Engineer: The target is a SnoaL-like domain-containing protein from Pseudomonadota.

Target sequence: MRNEVCAVATALIAAFEANDRDEYFSFFAPEARFIFQTVPFVMQSRAIYEAEYDRWVREDGFEVLQCDSTHQQADIYGDSAVFTHQTFTRIRTKAGESAFQERETIIFTRRDGKWMAVHEHLSLMQG

Starting minibinder: SIEELLDEMERLVERGAEDNPEFREEFRKFLEEARKGAGEGMTADELMKKFEAFYKEKSDKFPKMARLMQEIAARINEERQREEQQ

Backbone model:
């Protein structure tokens, strides 16, 4: 079960790195909520994050250049799992390139035999 | 209730979009349809789906309203949680 959660998380991260929008969002439950250090509010559902993501791409030229995942750990609590890792992410926008070293927690729940992400929280490691 | 939630959303927009009459008018149209739905037994889950469509349609035009719209979404989520507990 831990291996399965890490495999799903790795596939989610790979889809994000590949800028494969539809694959990336397919890992999230519709009710998922998102806390990102670059967004000044909690995004209250997947559809809302999809709208923001699409706006970033369309308006800002958002593109992921690299997303490396290290220090992966998965803890299973019944039908829920807590996945944590560190990420190094490089992005490009019309404003230029940026890079972030972050800690990320993703909460998965088992749904119809699959692990679906229901919560994502990113914070900067810098400090 | 859904009716109380819609009243709260109206008050949030009246205060939070005081200087944006165009957004207030768009949201008034959304509320008009949502109140019809409430009269027909619409759930908070269904209201959230309608609000997500509104967000997708309007967020580009009203980028400064994004924080207010997330506050509205949060209130809908609170009502969804109450419905799940009943």
């Amino acid at each position: 079960m831990r291996n399965e959660v890490c495999a799903v998380a790795t596939a989610l991260i790979a889809a994000f790195e590949a800028n494969d929008r539809d694959e990336y969002f397919s890992f999230f439950a519709p009710e998922a909520r998102f806390i990102f250090q670059t967004v000044p509010f909690v995004m209250q559902s997947r559809a809302i994050y999809e709208a923001e993501y699409d706006r970033w791409v369309r308006e800002d030229g958002f593109e992921v250049l690299q997303c490396d995942s290290t220090h992966q750990q998965a803890d299973i609590y019944g039908d829920s799992a807590v996945f944590t890792h560190q990420t190094f992410t490089r992005i490009r926008t019309k404003a230029g390139e940026s890079a972030f070293q972050e800690r990320e927690t993703i909460i998965f729940t088992r749904r119809d035999g699959k692990w679906m992400a229901v919560h994502e929280h990113l914070s900067l490691m810098q400090g | 209730s859904i009716e109380e939630l819609l009243d709260e959303m109206e008050r949030l927009v009246e205060r939070g979009a005081e200087d944006n009459p165009e957004f207030r008018e768009e949201f008034r149209k959304f509320l008009e349809e949502a109140r019809k739905g409430a009269g027909e037994g619409m759930t908070a889950d269904e209201l959230m789906k309608k609000f997500e469509a509104f967000y997708k349609e309007k967020s580009d035009k009203f980028p400064k309203m994004a924080r207010l719209m997330q506050e509205i979404a949060a209130r809908i989520n609170e009502e969804r949680q109450r419905e799940e507990q009943q």

All the structures and binding effects here come from computation rather than measurement.

What does R67->P, in the binder's helix 4, do?

Analyst: It ranks about the same, so the starting sequence remains the working design. Arginine hydrogen-bonds to the backbone of target P40, whereas proline rests against target F41. That bond appears dispensable, or the nonpolar contact makes up for it.

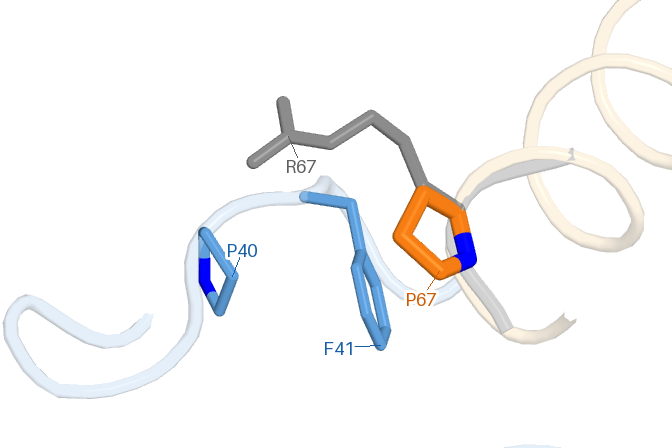
R67->P beside target P40 and F41, with the old side chain gray, the new one orange and target residues blue. Only one of the repeated predictions is pictured each time, with dashes for its possible hydrogen bonds; the description keeps to bonds found in a majority of the models.

Engineer: What about N77->D, farther along that helix?

Analyst: This variant ranks far worse. Asparagine hydrogen-bonds to the backbone and side chain of target Q44. Aspartate, similar in shape but lacking a side-chain donor, gives that up for a salt bridge with target R33, apparently a poor trade.

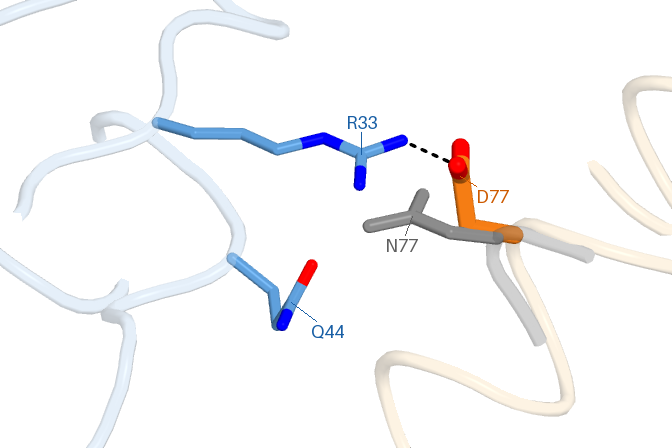
N77->D with target R33 and Q44.

Engineer: Suppose we combine E52->A and Y55->V in helix 3 with N77->R.

Analyst: Together they are expected to reduce affinity sharply, and the binder can't be placed reliably. In the working design, binder E52 hydrogen-bonds to target S45, while binder Y55 lies against target I48, A51 and E52 and hydrogen-bonds to that glutamate. The swaps remove those side chains along with the N77 amide, so none can be singled out.

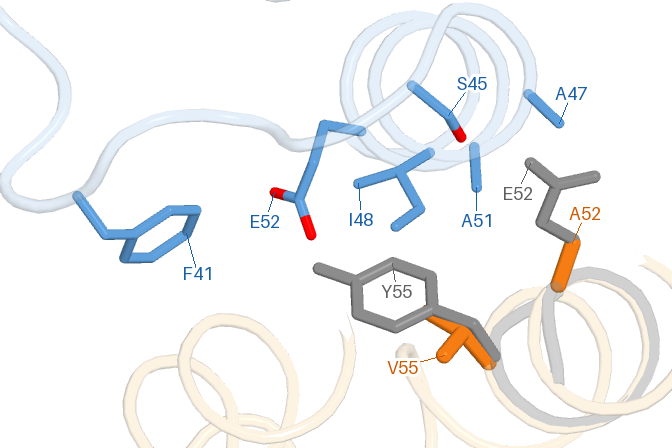
Y55->V and E52->A overlaid on the earlier design's pose, near target S45, A47, I48, A51 and E52.

Engineer: And Y55->M alone?

Analyst: It is predicted to bind far worse, with no dependable binding geometry. Methionine is hydrophobic, but it has neither a flat ring to cover the target helix nor a hydroxyl for target E52. Either or both could matter.

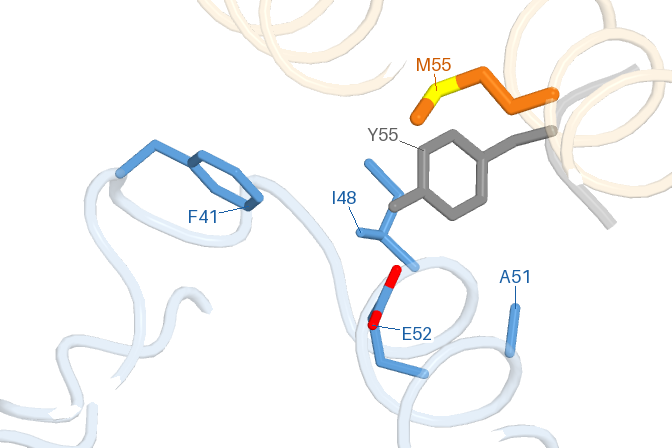
Y55->M with target F41, I48, A51 and E52.

Engineer: How does A66->L in helix 4 fare?

Analyst: It ranks better and becomes the working design. Both residues contact target F41, but leucine offers the ring more nonpolar surface, which plausibly helps. Binder D60 also gains a salt bridge with target R55.

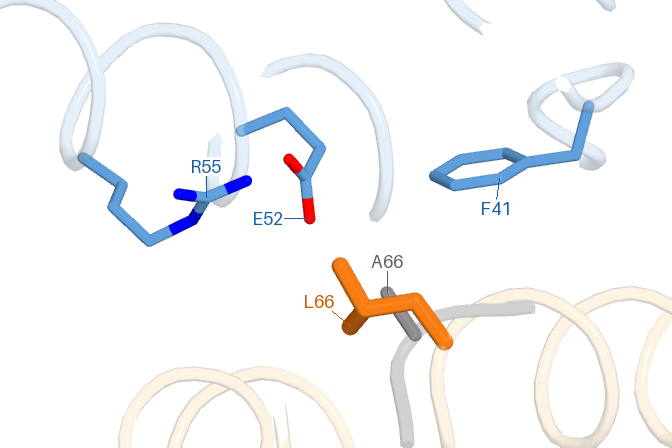
A66->L with target F41, E52 and R55.

Engineer: What happens with E52->Y, L66->E and R67->Y?

Analyst: The ranking is far worse, and the binder's position becomes uncertain. A bulky ring replaces the glutamate that bonds to target S45, a charge replaces the leucine beside target F41, and the arginine that reaches target P40 is gone. Their separate effects are unknown.

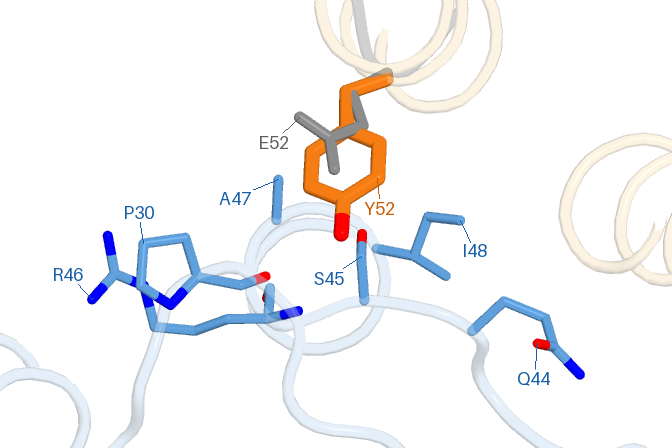
E52->Y overlaid on the earlier design's pose, near target Q44, S45, R46, A47 and I48.

Engineer: What does K56->E in helix 3 do?

Analyst: It is expected to reduce affinity greatly. The contacts don't explain why, since both side chains only graze target A51. Added negative charge may be unwelcome near a target helix carrying E52 and E59, but that is conjecture.

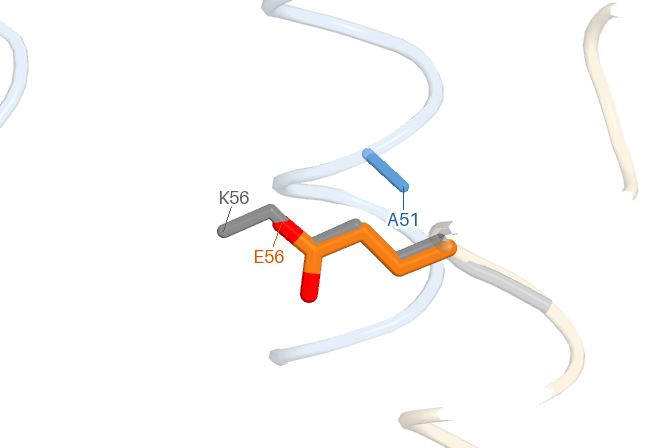
K56->E with target A51.

Engineer: Take E52->D, Y55->R and L66->V together.

Analyst: That variant ranks far worse, and no trustworthy arrangement emerges. Aspartate has less reach toward target S45, valine offers target F41 less surface, and arginine replaces the ring over target I48. Losing tyrosine might suffice, given Y55->M, but nothing is isolated here.

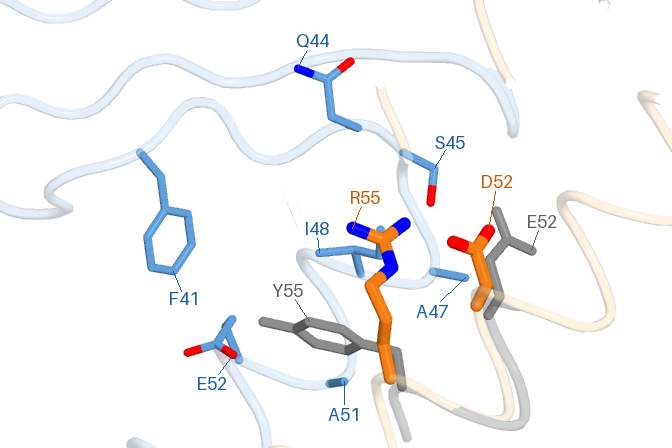
Y55->R and E52->D overlaid on the earlier design's pose, near target S45, A47, I48, A51 and E52.

Engineer: And Q70->N in helix 4?

Analyst: This swap is expected to enhance affinity, so it joins L66 in the working design. Asparagine keeps the contact with target F41 and the hydrogen bond to the backbone of target Q44. It no longer reaches target I48, and binder D60 loses its bridge to target R55. Perhaps the shorter amide makes its bond with less strain or less flexibility to give up.

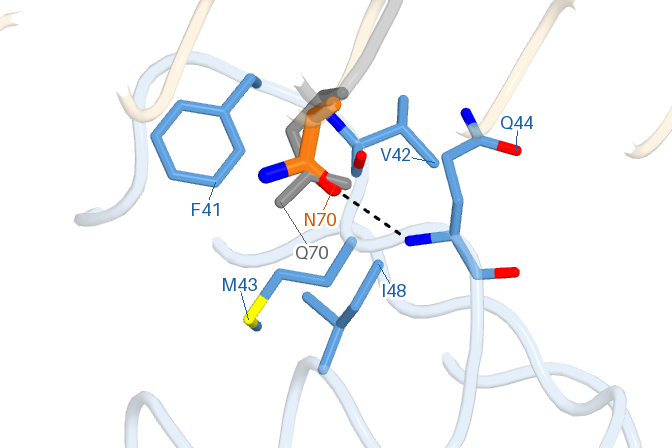
Q70->N with target F41, V42, M43, Q44 and I48.

Engineer: How about D60->E in helix 3, with L66->R and A74->T in helix 4?

Analyst: The combination is predicted to bind worse. Binder E60, like the aspartate, pairs with target R58 while sitting near negative target E59. Binder R66 still contacts target F41 and adds a salt bridge to target E52, but approaches positive target R55. Binder T74 hydrogen-bonds to target Q44, which alanine simply rested against, while binder N70 loses its bond to that residue's backbone. The new polar contacts don't seem to cover the costs.

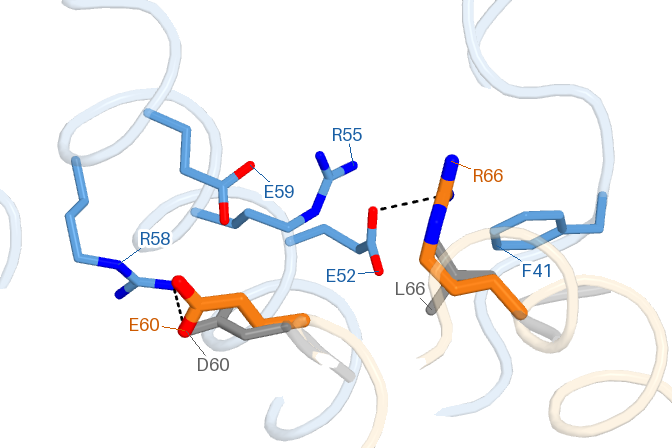
L66->R and D60->E with target F41, E52, R55, R58 and E59.

Engineer: Back at binder position 56, what about K56->I?

Analyst: The ranking is essentially unchanged, and the working design keeps lysine. Isoleucine brushes target A47 as well as A51, without close packing. Positive charge seems unnecessary here, which suggests that K56->E suffered from adding an acid.

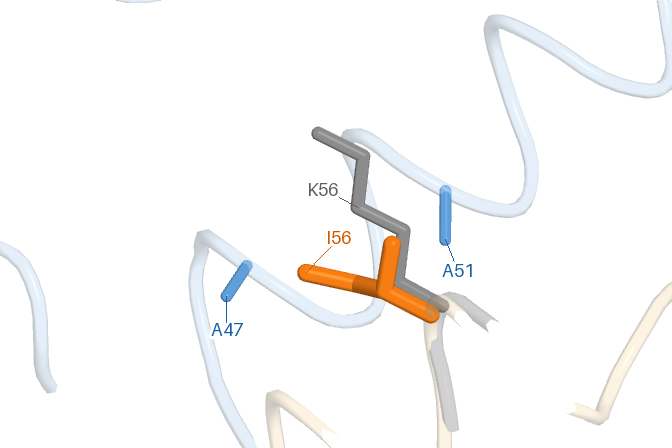
K56->I with target A47 and A51.

Engineer: What comes of Y55->M, N70->I and A73->M?

Analyst: A large drop in affinity is expected, with no clear placement of the binder. Isoleucine lacks the amide that bonds to the backbone of target Q44, and methionine adds bulk where binder A73 meets that residue. Y55->M was already damaging alone, so this says little about the other swaps.

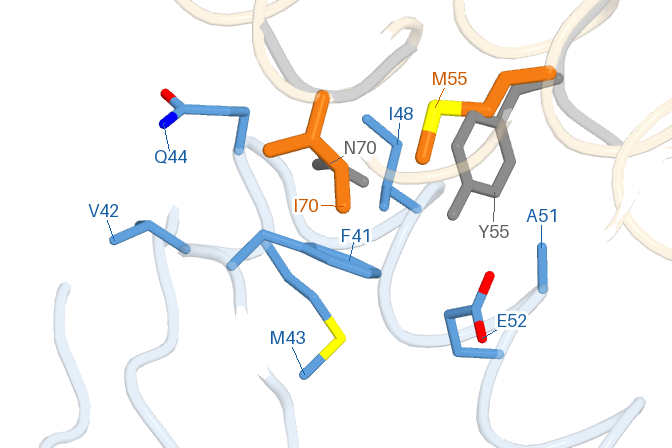
N70->I and Y55->M overlaid on the earlier design's pose, near target F41, Q44, I48, A51 and E52.

Engineer: And E52->A by itself?

Analyst: It ranks far worse. The binder's glutamate hydrogen-bonds to target S45 and lies against target A47, while alanine only skims them. Binder N70 also loses its bond to the backbone of target Q44, suggesting that the glutamate helps seat the neighboring helix too.

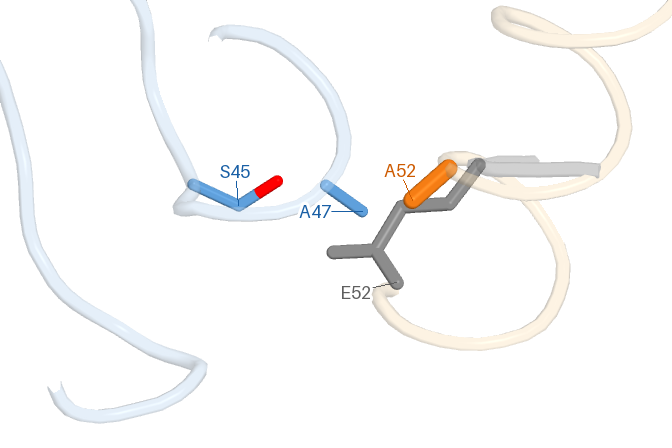
E52->A with target S45 and A47.

Engineer: Consider E52->M, Y55->E and R67->Q.

Analyst: Predicted binding is much worse, and the docking is unresolved. Methionine lacks the carboxylate that accepts a bond from target S45, and glutamate at binder position 55 would put like charge near target E52. Glutamine also replaces an arginine that now contacts target F41 as well as P40. The helix 3 swaps are likelier causes, though that is unproven.

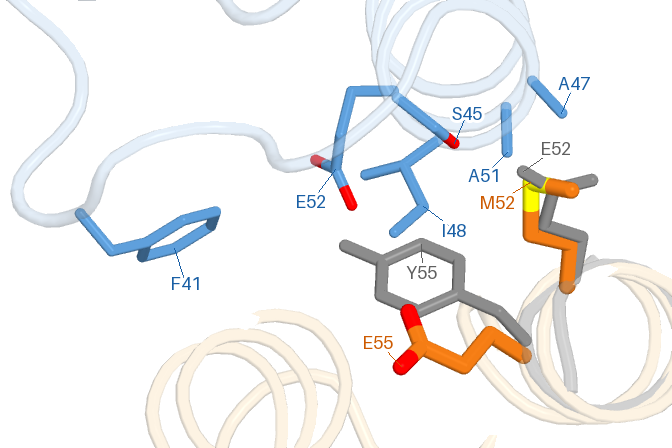
Y55->E and E52->M overlaid on the earlier design's pose, near target S45, A47, I48, A51 and E52.

Engineer: What about Y55->M and S59->K in helix 3, plus N70->R?

Analyst: These rank far worse, leaving the binding mode in doubt. Binder S59 had only slight contact with target E52, and arginine is much longer than the asparagine beside target F41 and Q44. With Y55->M present, neither positive residue can be judged separately.

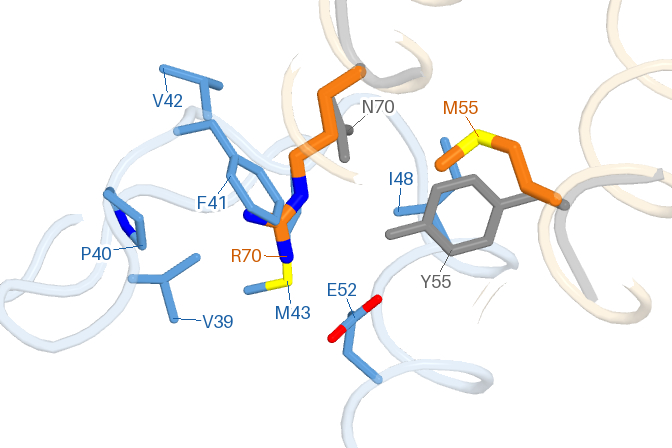
Y55->M and N70->R overlaid on the earlier design's pose, near target P40, F41, V42, M43, I48 and E52.

Engineer: How do S1->G at the binder's N-terminus, D60->H and N70->Q fare?

Analyst: The variant is predicted to bind far worse. Binder position 1 has no lasting target contact either way. Histidine loses aspartate's salt bridge to target R58 and only brushes target R55 and E59. Glutamine regains target I48 but undoes a favorable swap. That reversal and the missing bridge may both contribute.

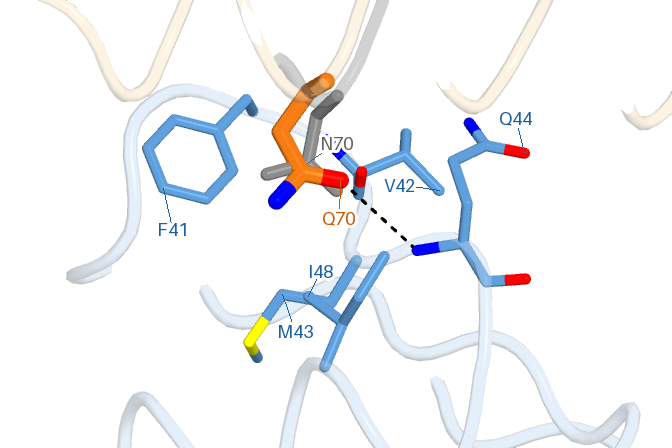
N70->Q with target F41, V42, M43, Q44 and I48.

Engineer: What does Y55->V do alone?

Analyst: It ranks worse. Valine contacts target A47 and I48, giving up target A51 and the hydrogen bond to target E52. The interface shifts too: binder L66 moves from target F41 to A51 and E52, binder N70 gains a bond to the backbone of target V42, and binder E52 loses its bond to target S45. Tyrosine seems to hold the helices in register.

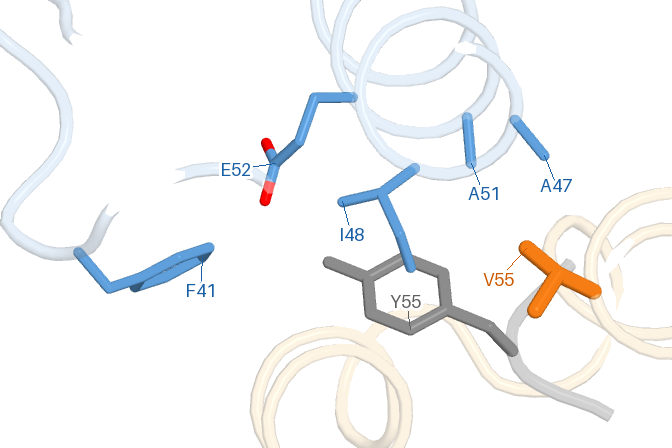
Y55->V with target F41, A47, I48, A51 and E52.

Engineer: And M9->L in helix 1, E18->R in a loop and S59->I?

Analyst: Together they are expected to enhance affinity, and all are carried forward. Binder positions 9 and 18 make no steady target contact before or after. Where serine just grazed target E52, isoleucine nestles against target A51, E52 and R55, presumably using their nonpolar carbons. That is the visible gain, but the other swaps could help through folding or overall charge.

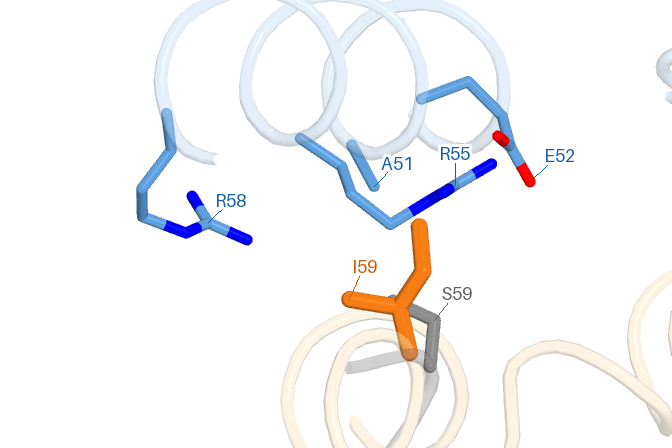
S59->I with target A51, E52, R55 and R58.

Engineer: Which design is best overall?

Analyst: That one, carrying M9->L, E18->R, S59->I, A66->L and Q70->N. It ranks far better than the start, and its interface is predicted with confidence.

Final sequence: SIEELLDELERLVERGARDNPEFREEFRKFLEEARKGAGEGMTADELMKKFEAFYKEKIDKFPKMLRLMNEIAARINEERQREEQQ

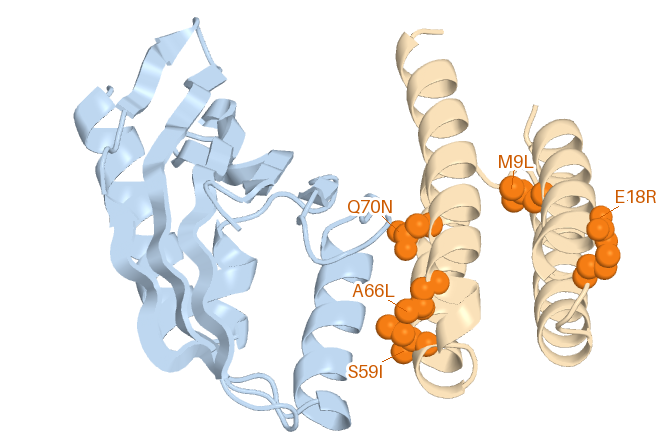
The final complex, with the target pale blue, the binder pale orange and side chains that differ from the start as orange spheres.

Engineer: So what does this target want from a binder?

Analyst: On binder helix 3, the predictions favor glutamate at 52 to bond with target S45, and tyrosine at 55 to cover target I48 and A51 and bond with target E52. Isoleucine at 59 and an aspartate at 60 facing target R58 also look suitable, though neither was tested alone.

On helix 4, they favor leucine over alanine at 66 against target F41, and asparagines at 70 and 77 to hydrogen-bond with target Q44. Alanines at 73 and 74 sit against that glutamine, with alternatives tried only in combinations, while 67 tolerates proline.

They disfavor replacing binder Y55, trimming binder E52, or placing an acid at 56 or 77. Above all, they argue against trading the hydrogen bonds to target S45 and Q44 for new salt bridges or nonpolar side chains.